The target was a bacterial peptidyl-prolyl cis-trans isomerase.

Target sequence: MAEITTESGLIYEDVTPGTGDEAKAGQRVSVHYTGWLTDGTKFDSSKDRNDPFAFPLGAGHVIKGWDEGVQGMKTGGVRKLTIPPHLGYGARGAGGVIPPNATLVFEVELLQVS

Starting nanobody, numbered sequentially along the chain: QWQLVESGGGLVQAGGSLRLSCTASGRTISKDYMGWYRQTAGNEREWVAFISYDGRINYADSVKGRFTISRDNAKNTVYLQMNSLKPEDTAVYYCARLDRPPYSEGEYIYWGQGTPVTVSS

Every structure and effect on binding below was a computed prediction, and none was measured.

## Mutant 1: L98I+E105L

The predicted affinity conferred by L98I+E105L roughly equalled that of the starting design. In the binder's CDR3, E105 had packed against target Y89 and formed a salt bridge with target R92. Leucine gave up the bridge, kept the packing and reached target A94, so a nonpolar contact may have offset the lost charge pair. Binder position 98 only grazed the target with either side chain. The starting sequence remained the working design.

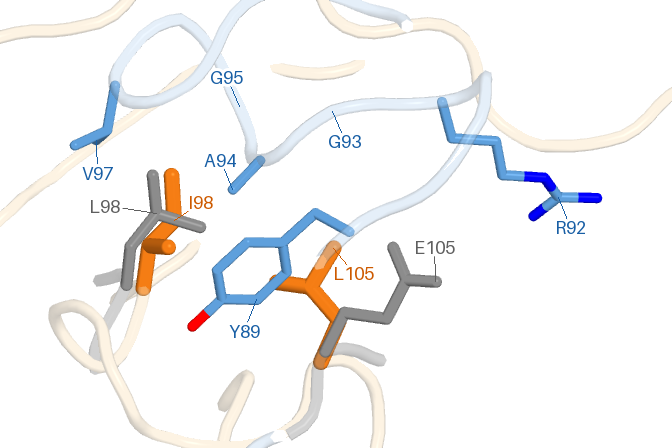
L98I+E105L is shown near target Y89, R92, A94 and G95, with old side chains in gray, new ones in orange and target residues in blue. In every panel, a dashed line is a polar contact in that particular model; some don't hold up in repeat predictions, and the text doesn't count them.

## Mutant 2: R56Q+Y108E

The R56Q+Y108E mutant was assessed next, and its modelled binding was weaker than that of the working design. Binder R56, in CDR2, had rested against target F43 and hydrogen-bonded to its backbone, while binder Y108 had lain against target H61. The mutant could not be placed reliably on the target, so its contacts were unknown, and neither substitution could be blamed alone.

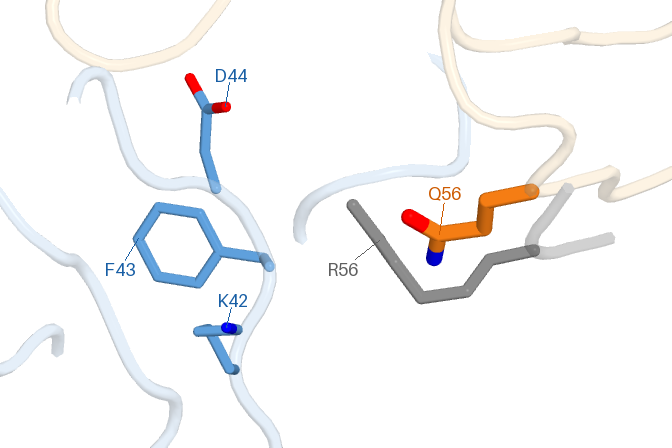
R56Q is shown beside target K42, F43 and D44.

## Mutant 3: R100Q

R100Q appeared neutral for predicted binding. Binder R100 had formed a salt bridge with target D51 but also sat close to the like charge of target R49. Glutamine hydrogen-bonded to target Y33 and R49 and still packed against target F53. Removing an attraction and a repulsion together probably left the balance little changed, and arginine was retained.

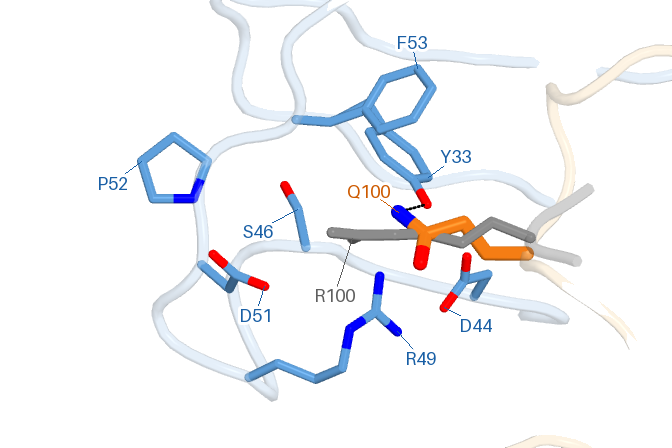
R100Q is shown among target Y33, R49, D51 and F53.

## Mutant 4: S104Y+Y108L

With S104Y+Y108L, binding was expected to be comparable to that of the working design. Tyrosine at binder position 104 lost serine's hydrogen bonds to the backbone of target G60 and V62, but leaned on V62 and preserved the main-chain bond to target H61. Binder L108 gave up the packing against H61 and only brushed target A94. Neither substitution was carried forward from this mutant.

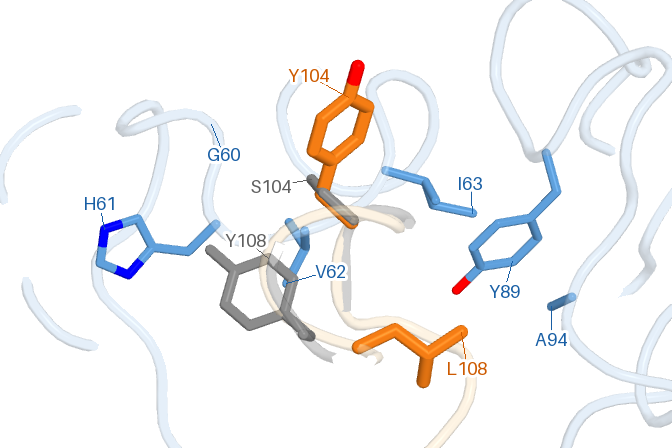
S104Y+Y108L is shown with target G60, H61, V62 and A94.

## Mutant 5: R56Y

R56Y was a predicted loss for binding and was set aside. No dependable model of the complex emerged to show what replaced arginine's contacts with target F43. Because this substitution came alone, however, it indicated that binder R56 itself mattered. A long, flexible, positive side chain may have suited this site better than an aromatic ring.

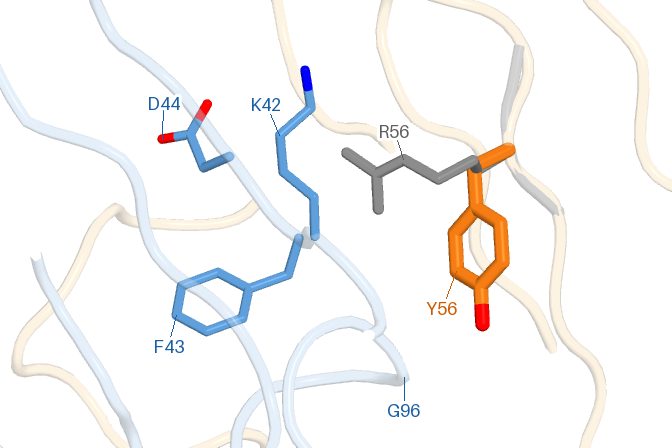
R56Y, laid onto the earlier design's pose, is shown near target K42, F43, D44 and G96.

## Mutant 6: R100L

The computed affinity with R100L was about equal to that of the working design, which stayed unchanged. Leucine exchanged arginine's contacts with target R49, D51 and F53 for packing against target V97, while binder Y33 lost its hold on target F43 and V97. Together with R100Q, this suggested that the salt bridge to target D51 was dispensable.

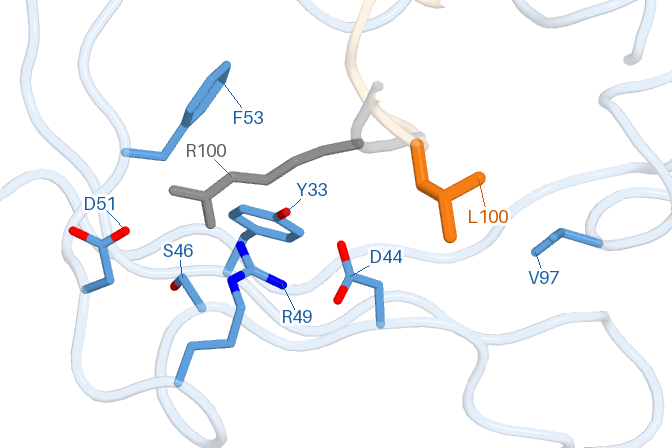
R100L is shown with target R49, D51, F53 and V97.

## Mutant 7: R56G+S104D

For the R56G+S104D mutant, predicted binding was weaker than that of the working design. Glycine removed the side chain that had met target F43, and aspartate put a charge where serine had bonded to the backbone of target G60 and V62. The complex was too uncertain to interpret. The result fitted the other losses at binder position 56, although S104D may also have contributed, and both were dropped.

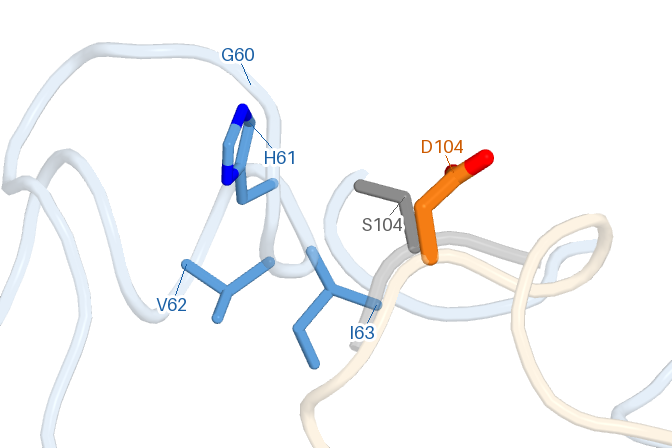
S104D is shown beside target G60, H61, V62 and I63.

## Mutant 8: S104A

S104A seemed to leave modelled binding unchanged and was not adopted. Alanine lacked the hydroxyl that had bonded to target G60 and V62, yet it touched V62 and kept the main-chain bond to target H61. Binder P102 also gained contacts with target Y89 and F106. As with tyrosine at position 104, the binder's backbone apparently counted for more than its hydroxyl.

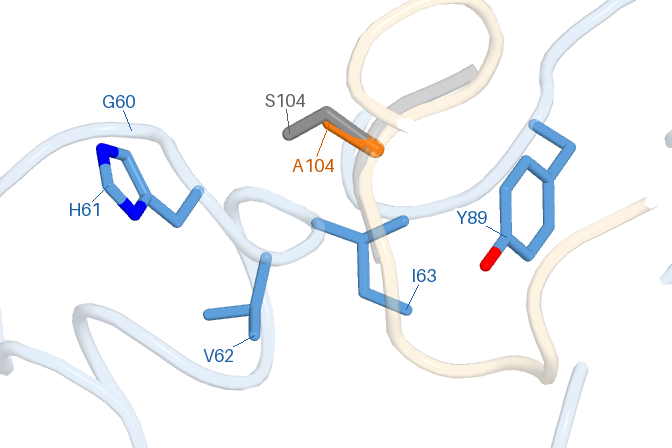
S104A is shown with target G60, H61, V62 and Y89.

## Mutant 9: Y33H

With Y33H in the binder's CDR1, binding was expected to be far better. Tyrosine had hydrogen-bonded to target D44, R49 and the backbone of F43. Histidine kept the bond to D44 and the packing against target V97. Binder Y53 traded its hydrogen bond to D44 for one to target D48 and packed against both aspartates, while binder R56 lost its bond to the F43 backbone.

The smaller ring may have let CDR2 settle more favorably on this acidic patch, with fit outweighing the lost hydrogen bonds. The Y33H mutant became the working design.

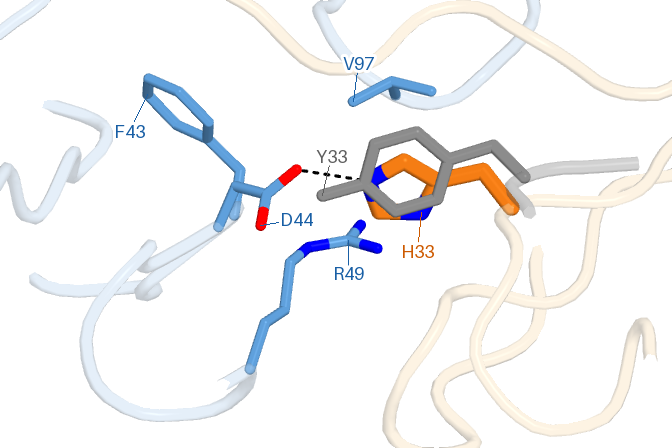
Binder Y33H is shown with target F43, D44, R49 and V97.

## Mutant 10: Y53F+P102L

Y53F+P102L was a large loss for predicted binding and was rejected. Phenylalanine at binder position 53 could not hydrogen-bond to target D48. Binder P102 had occupied a hydrophobic pocket formed by target Y33, F53, V62, I63, W66 and F106. Leucine kept the aromatic contacts and backbone hydrogen bonds but no longer packed against V62 or I63, and binder P101 parted from target I98. The missing hydroxyl, the loss of proline's rigid ring, or both could have been responsible.

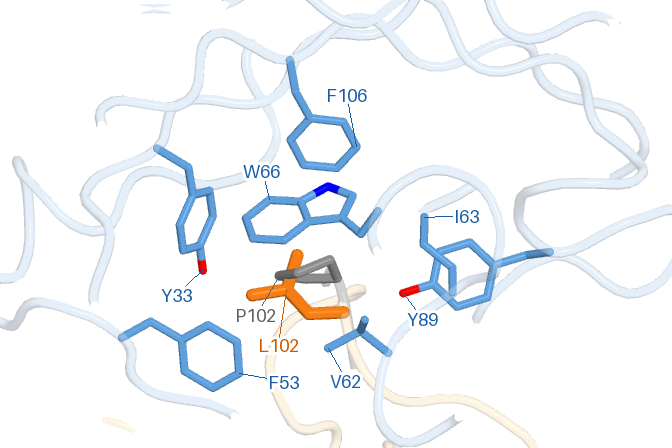
P102L is shown among target Y33, F53, V62, I63, W66 and F106.

## Mutant 11: Y103R

The affinity predicted for Y103R about matched that of the working design, which was retained. Like tyrosine, arginine lay against target F53 and bonded through its backbone to target Y89. Its long aliphatic stem probably stood in for the ring.

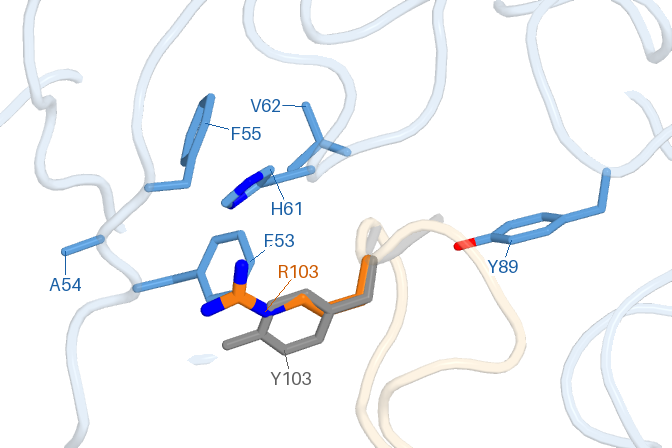
Y103R is shown near target F53, A54, F55 and Y89.

## Mutant 12: Y103R+I109Y

When Y103R+I109Y was assessed, its computed binding was on par with that of the working design. Binder R103 again preserved tyrosine's contacts. Binder I109 had made no lasting contact, whereas Y109 hydrogen-bonded to the backbone of target G95. Binder E107 gained a bond to target H61, but binder S104 lost one to target V62 and binder E105 left target Y89. These exchanges brought no evident net benefit, and the pair was not kept.

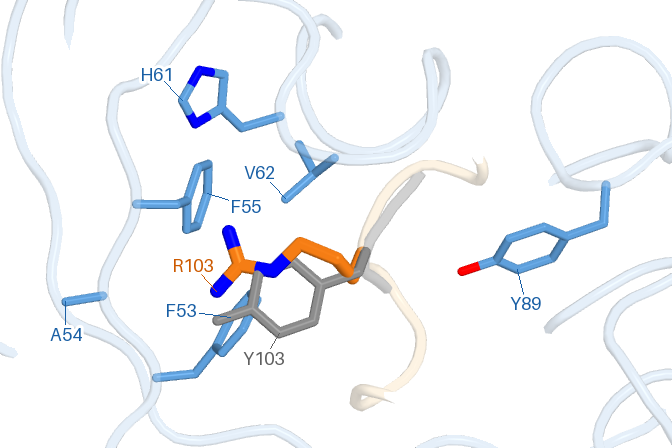
Y103R is shown with target F53, H61, V62 and Y89.

## Mutant 13: F50G

F50G looked binding-neutral in the prediction. The ring of binder F50 had covered target G96 and V97, and glycine offered no steady contact in its place. The contacts did not explain why removing so large a side chain cost so little. The working design kept phenylalanine.

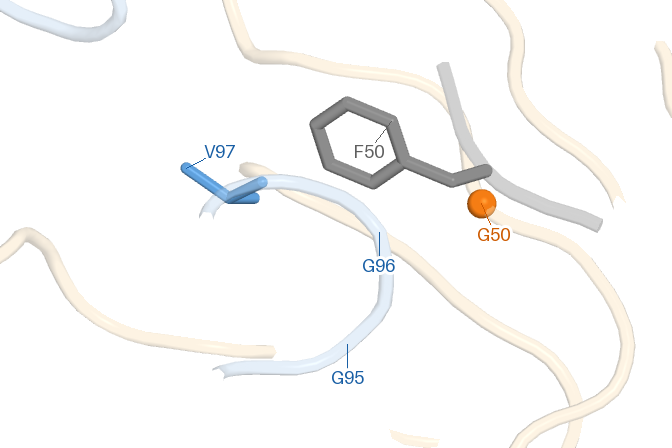
F50G is shown beside target G95, G96 and V97.

## Mutant 14: Y103R+Y108L

With Y103R+Y108L, binding was predicted to be far better. Binder Y108 had only skimmed target H61 in the working design, whereas leucine packed against the small nonpolar side chain of target A94. Binder R103 held the contacts with target F53 and Y89, binder R100 gained packing against target D44, and binder E107 bonded to target H61.

Since Y103R alone had been neutral, adding Y108L made the difference here. Yet L108 had brought no gain alongside S104Y in the starting design, where it scarcely reached A94, so its benefit probably depended on the surrounding residues. Both substitutions joined Y33H in the working design.

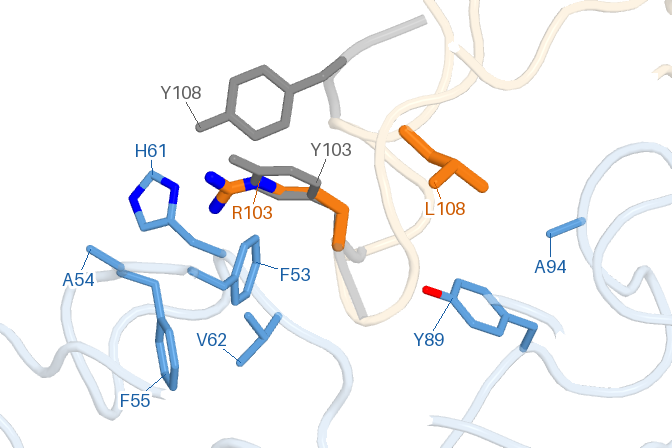
Y103R+Y108L is shown with target F53, H61, Y89 and A94.

## Mutant 15: E107K

E107K was neutral for modelled binding and was not retained. Lysine lost glutamate's hydrogen bond to target H61 but still rested against that residue, and binder S104 gained a bond to its backbone. Tolerance of a charge reversal suggested that binder position 107 needed no particular charge.

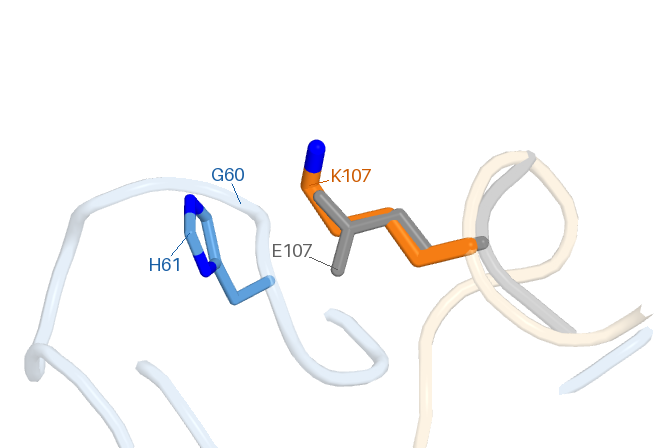
E107K is shown next to target G60 and H61.

## Mutant 16: Y53H

The predicted affinity conferred by Y53H trailed far behind that of the working design. Binder Y53 had packed against target D44, D48 and R49 and hydrogen-bonded to D48. Histidine made no stable contact, and target D44 also lost its bond to binder H33 and its packing with binder R100. The shorter side chain probably could not span this patch, loosening its neighbors as well. Tyrosine stayed.

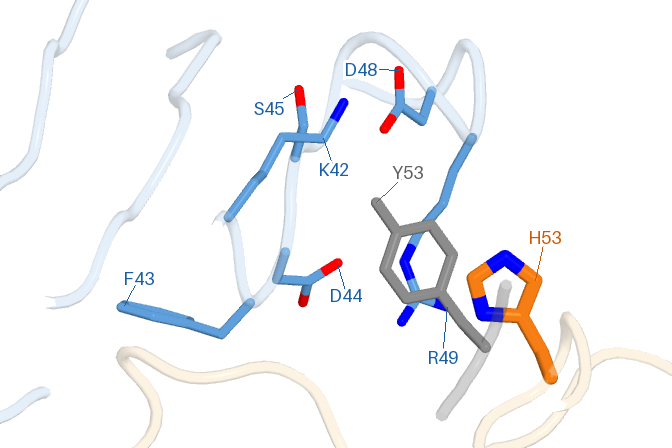
Binder Y53H is shown with target D44, D48 and R49.

## Mutant 17: R103F

For the R103F mutant, computed binding was weaker than that of the working design, so arginine was kept. Phenylalanine preserved the contacts with target F53 and Y89, leaving the loss unexplained at the site itself. Elsewhere, binder R100 withdrew from target D44 and binder E107 lost its bond to target H61, hinting that arginine helped to position CDR3.

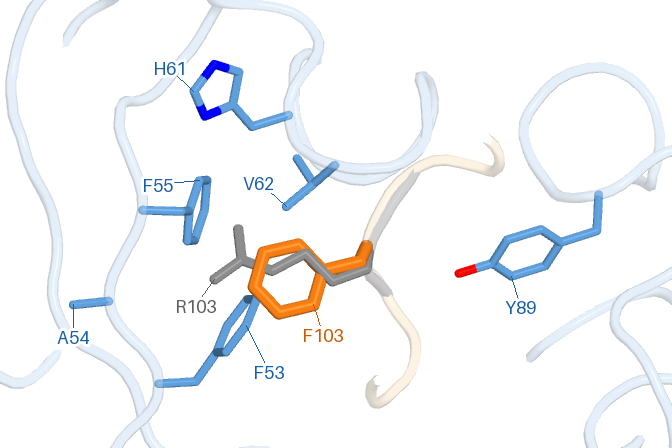
R103F is shown near target F53, H61 and Y89.

## What the predictions favored

The best design of the series carried Y33H+Y103R+Y108L and was predicted to bind far better than the starting nanobody.

Final sequence: QWQLVESGGGLVQAGGSLRLSCTASGRTISKDHMGWYRQTAGNEREWVAFISYDGRINYADSVKGRFTISRDNAKNTVYLQMNSLKPEDTAVYYCARLDRPPRSEGELIYWGQGTPVTVSS

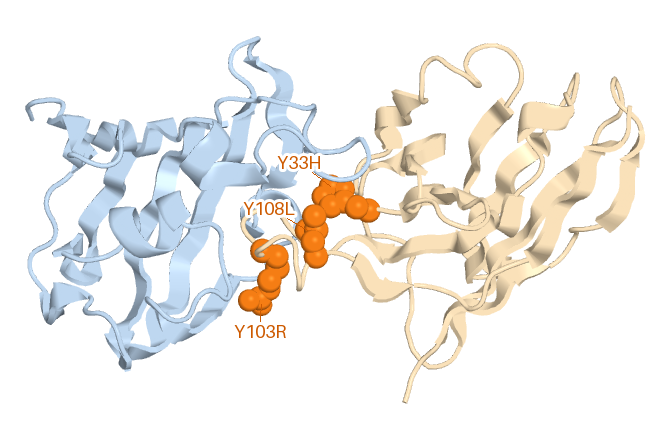
The whole final complex is shown with the target in pale blue, the binder in pale orange and the side chains that differ from the start as orange spheres.

The predictions favored a binder whose CDR3 placed P101 and P102 against the target's hydrophobic pocket, secured by backbone hydrogen bonds from that loop to target H61, I63 and Y89. Nearby, they favored a nonpolar leucine at binder position 108, against target A94, in combination with arginine at 103. At the charged patch of target D44, D48 and R49, they preferred a compact hydrogen-bonding histidine at binder position 33 and the longer reach of tyrosine at 53, with binder R56 alongside the backbone of target K42 and F43.

Binder positions 50, 98, 100, 105, 107 and 109 tolerated the substitutions tried, and 104 accepted alanine or tyrosine. The changes to avoid, by these predictions, were replacing binder R56, shortening Y53 to histidine, combining Y53F with P102L, and exchanging R103 for phenylalanine once L108 was in place.